How does an antibody grip a surface where charged side chains, many of them arginines, lie among aromatic and aliphatic ones? It has to cover the nonpolar patches without stranding charges or backbone polar groups away from water. That is the problem posed by this site on a RelE/ParE family toxin, from a type II toxin-antitoxin system of Enterobacterales. Nothing here comes from measurement; all structures and effects are predicted.

Target sequence: MFELLYHPEAAEEVEDLPGALRGKMARLLDQLEQRGNGLRYPLTRPVRDSLFELRASGSDIARTLFVFQKGKRIYILRCFVKKGDKTPPPEIELALKRLEDMTHG

Starting antibody Fv: VH: QVQLVQSGAEVKKPGASVKVSCKASGYKFRTSSINWVRQAPGQGLEWMGWIIVILGSADYAQKVQGRVTMTADTSTSTAYMDLRSLRSDDTAVYYCARIGGVENDGALDVWGQGTTVTVSS VL: DIVMTQTPLSLSVTPGQPASISCKSSQSLVFDDGDTNLYWYLQKPGQPPQLLIYEASKRVSGVPDRFSGSGSGTDFTLKISRVEAEDVGIYYCMQSSQIQITFGQGTKVEIK

Predicted starting complex, target first:
């Protein structure tokens, strides 16, 4: 349905998620690939700037930051385990840097 | 200081087009998004769509799909909303707004001052 | 689309008295981790909307503590403990998602 375009480091970050969080995130990413901007709450929401997030909840929360592109493409930019409520500014900055890298200046 | 400053009021005839500008300052516009919201006289707020600036990717509300184009120019930090085939019920104040900063994820936290568009015969 | 329904649509309040505004969504706005996708705005006469409350209950910096938000699931409330003249305007609840943003119809608050 949609094509997920992974930044190489984001792909590794997903693979490196601990235990059950990795399985949950993989299922969410599969749903994002199938439905794209048709995914509804609670699976995705806007965060800051152009970024959206997927959440995989368990004992911790894993988050994947992504951006919608035209042509049914989605850039997967950063995956991490969050401590606390808000995505820290360095995570946003890294995701946006990777977005610039993938879109050519 | 984060600001969105919009172009001035417009008076149009039915069937014409209008293009409203929204100039951003005080933050990194290139990697951001801009939402457009309108408000008819005495009515509530109606979301029209959004654009992701760096990608030029936009999605529109169904009511205006096919009549609206949202664009952005990173060199001038300006977003545009072009509404075509105007009808009298397009008379409204048109706002641009951004998705939130660090404190208020998911919110429209900064709004432009609004642009009044009047469509009358 | 998520439908947001506000009640009442109009409210006339004696200065210094409390006010309460209800917002109901057509589906849950609460994430598995308890995070909530609901926001409150005030539009004062002649001005654009201003964000008051984010994530259902959190006040934006500079918003007086007489404003409080609460609720969960599909039912949310904005309370003003003591209405002042500067609180006059139209209050909106809002939800955001990748699909679309939707607002309640608005609640006009006036001083009588």
């Amino acid at each position: 349905m949609f094509e997920l375009l992974y930044h190489p480091e984001a792909a590794e970050e997903v693979e490196d998620l601990p235990g059950a969080l990795r399985g949950k995130m993989a299922r969410l990413l599969d749903q994002l690939e199938q439905r794209g901007n048709g995914l509804r709450y609670p699976l995705t929401r806007p965060v800051r700037d152009s970024l959206f997030e997927l959440r995989a909840s368990g004992s911790d929360i894993a988050r994947t930051l992504f951006v919608f592109q035209k042509g049914k493409r989605i850039y997967i930019l950063r995956c991490f385990v969050k401590k606390g409520d808000k995505t820290p500014p360095p995570e946003i900055e890294l995701a946006l840097k990777r977005l610039e890298d993938m879109t050519h200046g | 200081q984060v600001q969105l400053v919009q172009s001035g009021a417009e008076v149009k005839k039915p069937g014409a087009s209008v293009k409203v500008s929204c100039k951003a300052s005080g933050y990194k516009f290139r990697t951001s998004s801009i939402n457009w919201v309108r408000q008819a006289p005495g009515q509530g707020l109606e979301w029209m769509g959004w654009i992701i600036v760096i990608l030029g990717s936009a999605d529109y509300a169904q009511k205006v799909q096919g009549r609206v184009t949202m664009t952005a120019d990173t060199s001038t930090s300006t977003a545009y909303m072009d509404l075509r085939s105007l009808r009298s019920d397009d008379t409204a104040v048109y706002y641009c707004a951004r998705i939130g900063g660090v404190e208020n994820d998911g919110a429209l936290d900064v709004w432009g001052q609004g642009t009044t568009v009047t469509v009358s015969s | 689309d998520i439908v947001m329904t506000q009640t009442p649509l109009s409210l006339s309040v004696t200065p210094g008295q409390p006010a309460s505004i209800s917002c109901k969504s057509s589906q849950s706005l609460v994430f598995d981790d308890g995070d909530t996708n609901l926001y409150w705005y005030l539009q004062k006469p002649g001005q654009p909307p201003q964000l008051l409350i984010y994530e259902a209950s959190k006040r934006v910096s500079g918003v007086p503590d007489r404003f409080s938000g609460s609720g969960s699931g599909t039912d949310f409330t904005l309370k003003i403990s003591r209405v002042e003249a500067e609180d006059v305007g139209i209050y909106y609840c809002m939800q955001s998602s990748q699909i679309q943003i939707t607002f309640g119809q608005g609640t006009k608050v006036e001083i009588k």

Numbering is sequential along each chain. Binder residues are marked VH or VL, and unmarked residues belong to the target. Each trial is made on, and compared with, the best design so far.

## Trial 1: VH 99 and 105

What happens with I to M at position 99 and D to E at position 105, both in VH CDR3?

Result: The pair is predicted to be very damaging and is dropped. Originally VH I99 rests on P46, while VH D105 touches V47 and forms a salt bridge with R48. The variant cannot be placed reliably, so its contacts offer no explanation.

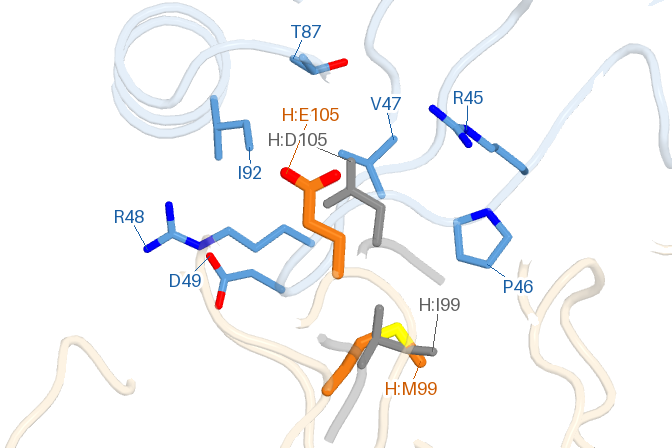
VH I to M at position 99 and D to E at position 105, old side chains gray and new orange, with target P46, V47 and R48 in blue. The close-ups each come from a single predicted structure, whose polar contacts are dashed; the text goes by what most predictions agree on, which may be fewer bonds.

## Trial 2: VH 102 and VL 98

What about V to P at position 102 in VH CDR3, with Q to L at position 98 in VL CDR3?

Result: This design is predicted to bind better, and both mutations are kept. VH P102 stays against R48 but loses valine's contact with P89. Where the glutamine only grazed the target, VL L98 settles against L39, T44, F52, F66 and F68. Covering this largely nonpolar patch plausibly helps, though neither mutation is tested alone.

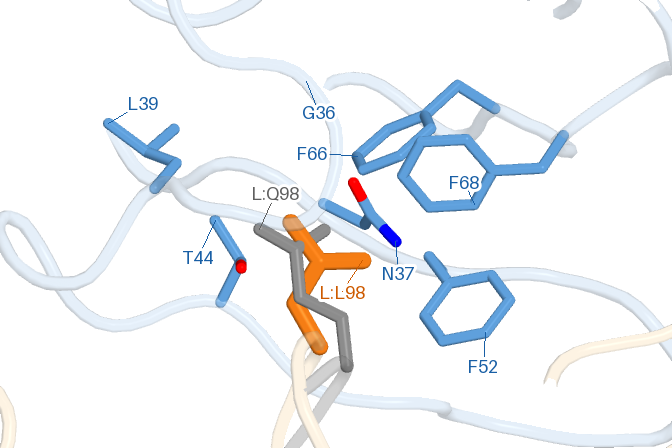
VL Q to L at position 98, beside L39, F52 and F68.

## Trial 3: VL 39 and 96

How do Y to L at position 39 in VL CDR1 and S to D at position 96 in VL CDR3 fare?

Result: They are predicted to impair binding and are discarded. VL D96 meets P46 as the serine did, but leucine cannot supply the hydrogen bond from VL Y39 to R45, which may contribute.

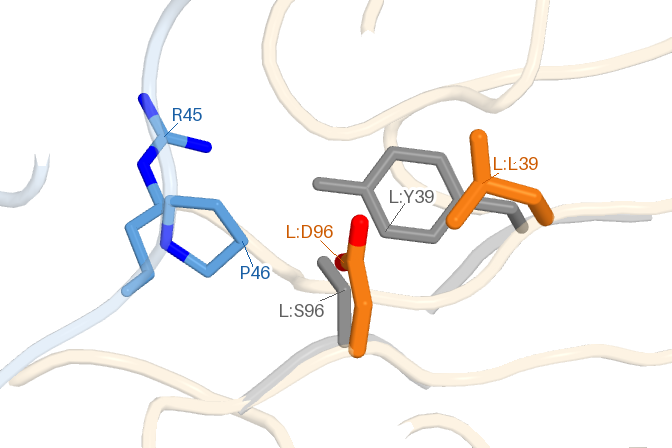
VL Y to L at position 39 and S to D at position 96, near R45 and P46.

## Trial 4: VL 31

Does F to Y at position 31 in VL CDR1 make a difference?

Result: The variant is predicted to bind more tightly and becomes the best design so far. The ring keeps L43 and R55 but leaves R45, while VH W50 gains F68 and VH I54 gains T103. The added hydroxyl shows no hydrogen bond, so the benefit may be indirect.

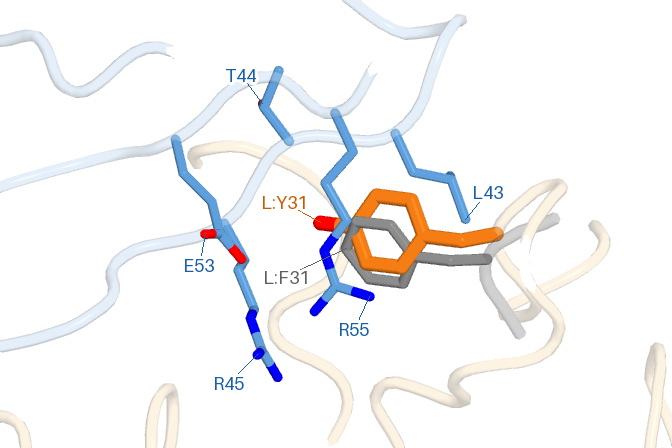
VL F to Y at position 31, with L43, R45 and R55.

## Trial 5: VH 33 and VL 99

What follows from S to T at position 33 in VH CDR1 and I to L at position 99 in VL CDR3?

Result: The design is predicted to bind far worse, and neither stays. Beforehand, VH S33 hydrogen-bonds to the D49 backbone and VL I99 lies against N37, F52 and F68. Altered branching might disturb either fit, but no dependable binding geometry emerges.

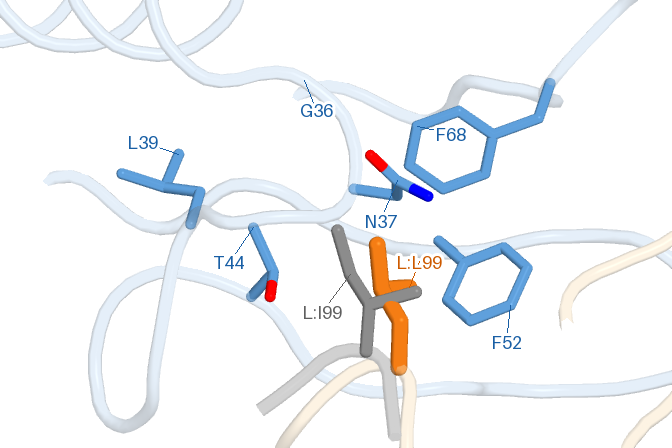
VL I to L at position 99, near N37, F52 and F68.

## Trial 6: VH 55 and VL 35

What do L to F at position 55 in VH CDR2 and D to I at position 35 in VL CDR1 do?

Result: Together they are predicted to be advantageous and are carried forward. VH F55 retains V67, Q69, Y75 and L99, and its larger side chain also reaches T103. VL I35 gives up salt bridges to R55, R63 and K82 to lie against R45. Added nonpolar contact may outweigh those bridges, but the credit cannot be divided.

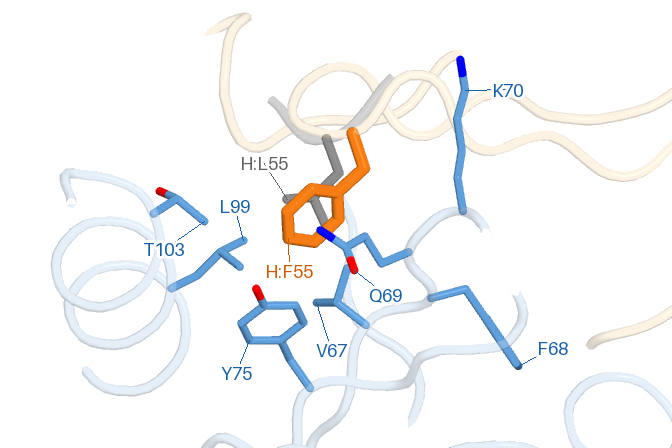
VH L to F at position 55, among V67, Y75, L99 and T103.

## Trial 7: VH 104

Does N to H at position 104 in VH CDR3 matter?

Result: Binding is predicted to be essentially unchanged, and the asparagine stays. Neither side chain makes lasting contact with the target, which probably explains the indifference.

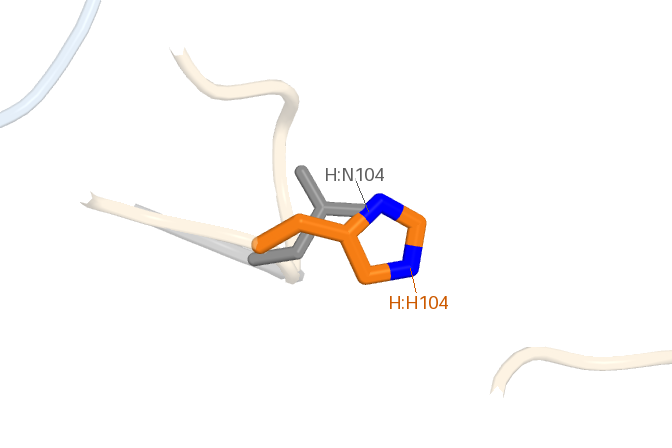
VH N to H at position 104, with no target residue close enough to draw.

## Trial 8: VL 30

And V to L at position 30 in VL CDR1?

Result: The leucine variant is predicted to bind more weakly and is set aside. Its backbone still hydrogen-bonds to Y41, so the local contact gives no reason. Shifts elsewhere, including loss of the salt bridge from VL E55 to R45, may be responsible.

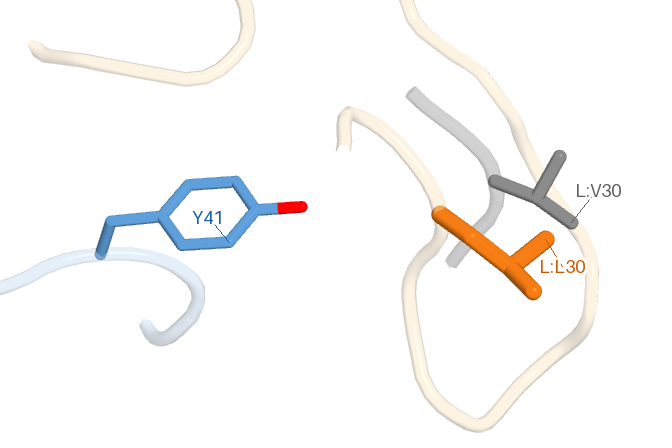
VL V to L at position 30, next to Y41.

## Trial 9: VH 52 and VL 55

What comes of I to Y at position 52 in VH CDR2 with E to K at position 55 in VL CDR2?

Result: The combination is predicted to impair binding severely and is rejected. No trustworthy complex is obtained. Tyrosine may crowd the space VH I52 fills against S50, V67 and F68, and lysine would put a positive charge where VL E55 pairs with R45.

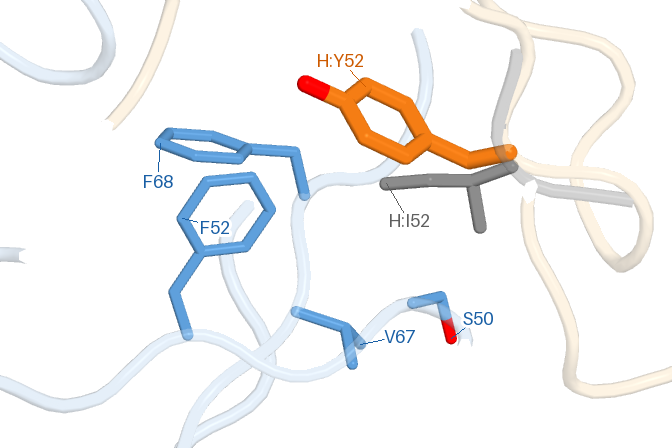
VH I to Y at position 52, near S50, V67 and F68.

## Trial 10: VH 30 and 32

How does VH CDR1 respond to R to N at position 30 and S to M at position 32?

Result: This variant is predicted to bind much more weakly and is dropped. Its placement is uncertain. Asparagine cannot reproduce the salt bridge from VH R30 to E100, and methionine adds bulk where VH S32 merely brushes D49 and S50.

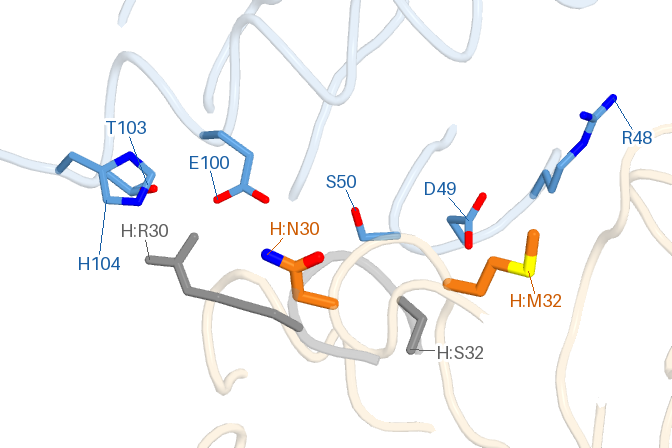
VH R to N at position 30 and S to M at position 32, laid onto the earlier design's pose near D49, S50 and E100.

## Trial 11: VL 98

What is the effect of L to N at position 98 in VL CDR3?

Result: The mutation is predicted to be damaging, so leucine remains. VL N98 touches R40 and hydrogen-bonds to the Y41 backbone, abandoning N37, T44, F52 and F68. The new bond apparently does not repay the lost contact with the aromatic patch.

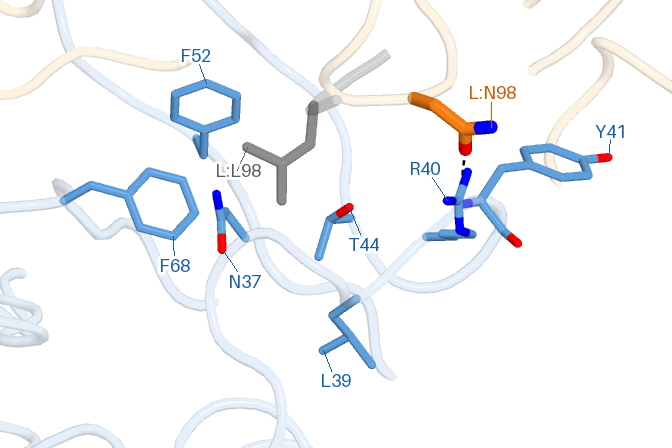
VL L to N at position 98, with R40, Y41, F52 and F68.

## Trial 12: VH 33 and 100

What about S to H at position 33 in VH CDR1 and G to Y at position 100 in VH CDR3?

Result: The design is predicted to bind far worse and is discarded. VH S33 bonds to the D49 backbone, and VH G100 skims V47 and R48. Rings may not fit so near this stretch, though the variant has no reliable pose to confirm it.

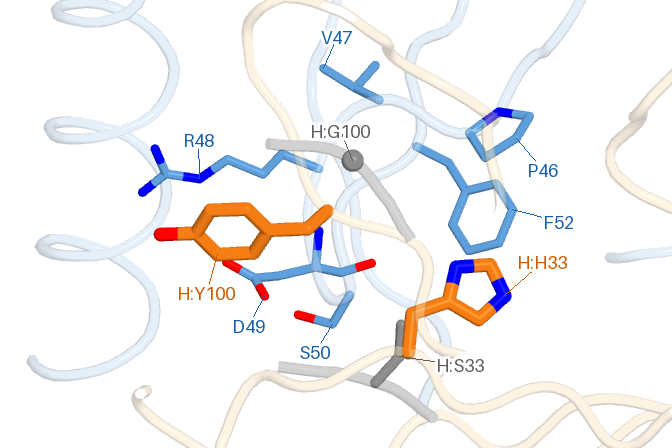
VH S to H at position 33 and G to Y at position 100, beside V47, R48 and D49.

## Trial 13: VH 28 and VL 98

How do K to R at position 28 in VH CDR1 and L to S at position 98 in VL CDR3 fare?

Result: They are predicted to impair binding, and neither is kept. The salt bridge from VH position 28 moves from E100 to E93. Little VL S98 no longer reaches F52 or F68, a plausible cost given trial 11.

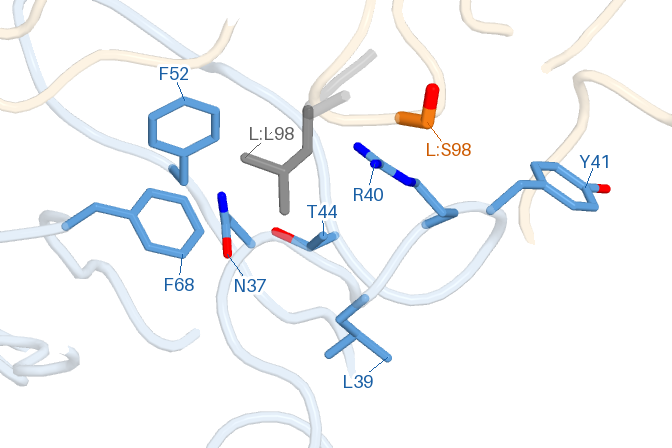
VL L to S at position 98, near T44, F52 and F68.

## Trial 14: VH 52

Does I to L at position 52 in VH CDR2 change anything?

Result: It is predicted to be highly damaging, and isoleucine stays. The variant finds no convincing position on the target. Since the two residues are isomers, the fit against S50, V67 and F68 probably depends on shape as well as hydrophobicity.

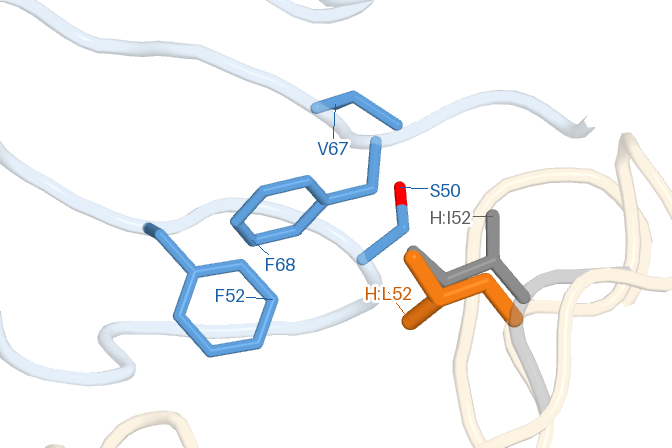
VH I to L at position 52, beside S50, V67 and F68.

## Trial 15: VH 31 and 50

What happens with T to R at position 31 in VH CDR1 and W to I at position 50 in VH CDR2?

Result: The variant is predicted to bind far more weakly and is rejected. VH R31 keeps the backbone bonds to S50 and adds salt bridges to E93 and E100. VH I50, however, hardly reaches F52, whereas tryptophan covers both F52 and F68. Losing that cover may outweigh the new charge pairs.

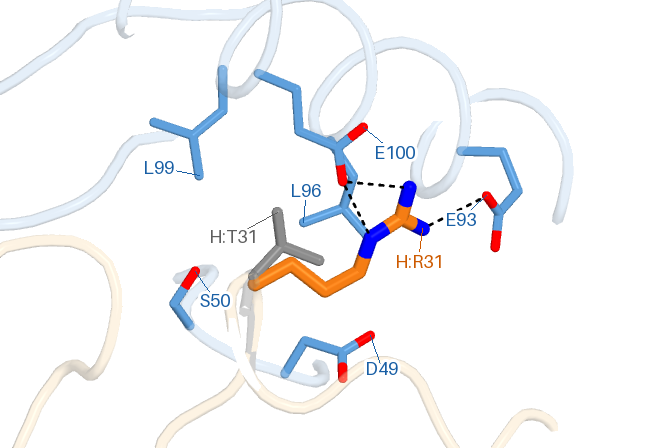
VH T to R at position 31, with S50, E93 and E100.

## Trial 16: VH 32

What does S to M at position 32 in VH CDR1 do alone?

Result: It is predicted to impair binding greatly and is dropped. Like serine, methionine scarcely meets D49 and S50, but VH S33 loses its bond to D49 and VH T31 leaves L99 and E100. The bulk seems to displace the loop, which could also account for trial 10.

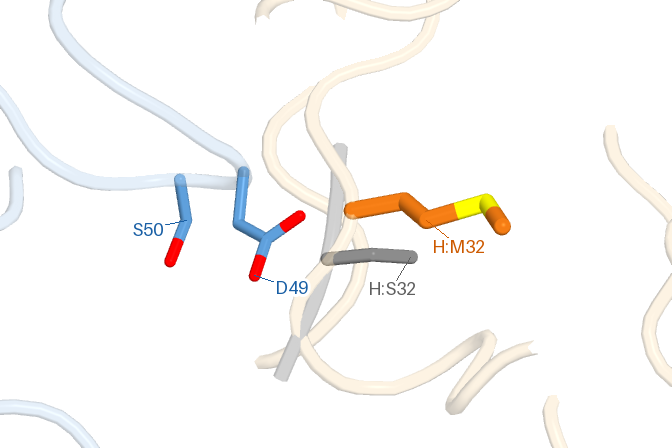
VH S to M at position 32, near D49 and S50.

## Trial 17: VH 105 and VL 35

What follows from D to S at position 105 in VH CDR3 with I to D at position 35 in VL CDR1?

Result: This design is predicted to bind worse and is set aside. The restored VL D35 forms salt bridges with R45 and R55. VH S105 keeps a backbone bond to R45 but loses V47 and the R48 salt bridge. Either mutation could carry the cost.

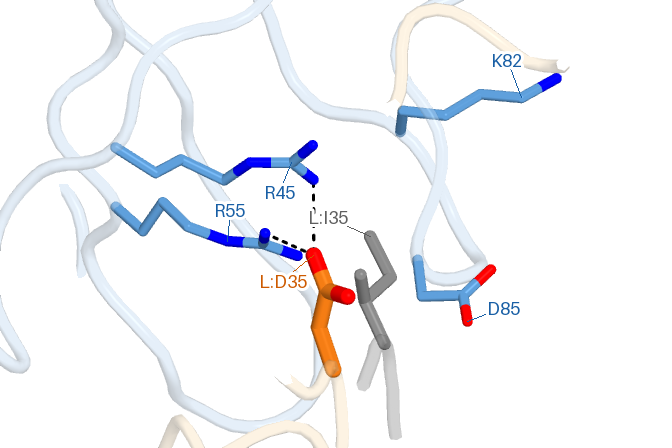
VL I to D at position 35, beside R45 and R55.

## Trial 18: VL 31 and 98

What comes of Y to E at position 31 in VL CDR1 and L to D at position 98 in VL CDR3?

Result: The pair is predicted to be tolerated, without clear gain, and is not adopted. VL E31 trades ring contacts with Y41, P42 and R45 for a salt bridge to R55. VL D98 leaves F52 and F68 to pair with R40. Charge pairing may compensate for the lost packing.

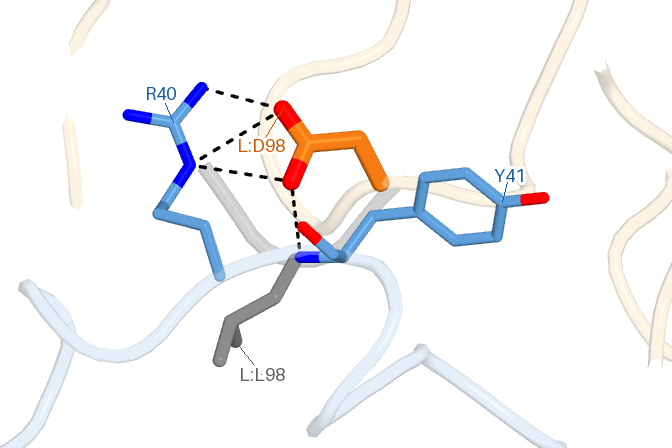
VL L to D at position 98 near R40 and Y41, with the old binder laid onto the new pose.

## Which design comes out best?

The design from trial 6 is predicted to bind far better than the start, with a confidently modelled interface. In VH it carries L to F at position 55 and V to P at position 102. In VL it carries F to Y at position 31, D to I at position 35 and Q to L at position 98.

Final sequence: VH: QVQLVQSGAEVKKPGASVKVSCKASGYKFRTSSINWVRQAPGQGLEWMGWIIVIFGSADYAQKVQGRVTMTADTSTSTAYMDLRSLRSDDTAVYYCARIGGPENDGALDVWGQGTTVTVSS VL: DIVMTQTPLSLSVTPGQPASISCKSSQSLVYDDGITNLYWYLQKPGQPPQLLIYEASKRVSGVPDRFSGSGSGTDFTLKISRVEAEDVGIYYCMQSSLIQITFGQGTKVEIK

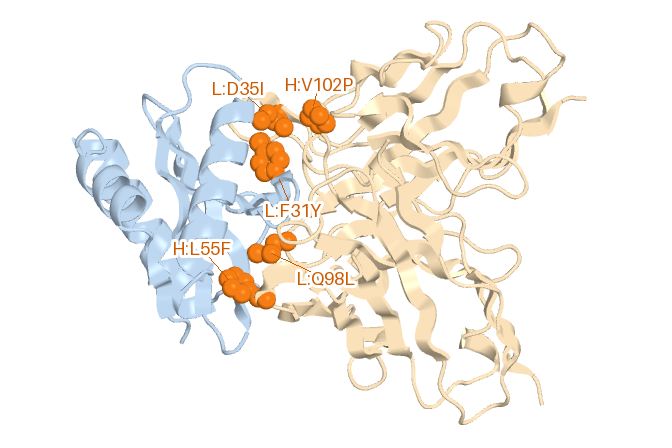
The final complex, target pale blue and binder pale orange, with side chains that differ from the start as orange spheres.

## What does this target want from a binder?

The predictions favor well-shaped nonpolar cover around F52, V67 and F68, supplied by VH W50, VH I52 and VL L98, with VH F55 extending toward T103. They favor tyrosine over phenylalanine at VL 31, and small residues at VH 32 and probably VH 33 and 100, where the binder hydrogen-bonds along the backbone from V47 to S50. Around this core, VH K28 and VH R30 meet E100, while VH D105, VL D33 and VL E55 face arginines.

They disfavor reshaping VH I52, adding bulk beside D49 and placing neutral polar residues at VL 98. New salt bridges alone are no assurance of tighter predicted binding, especially when they come at the expense of packing.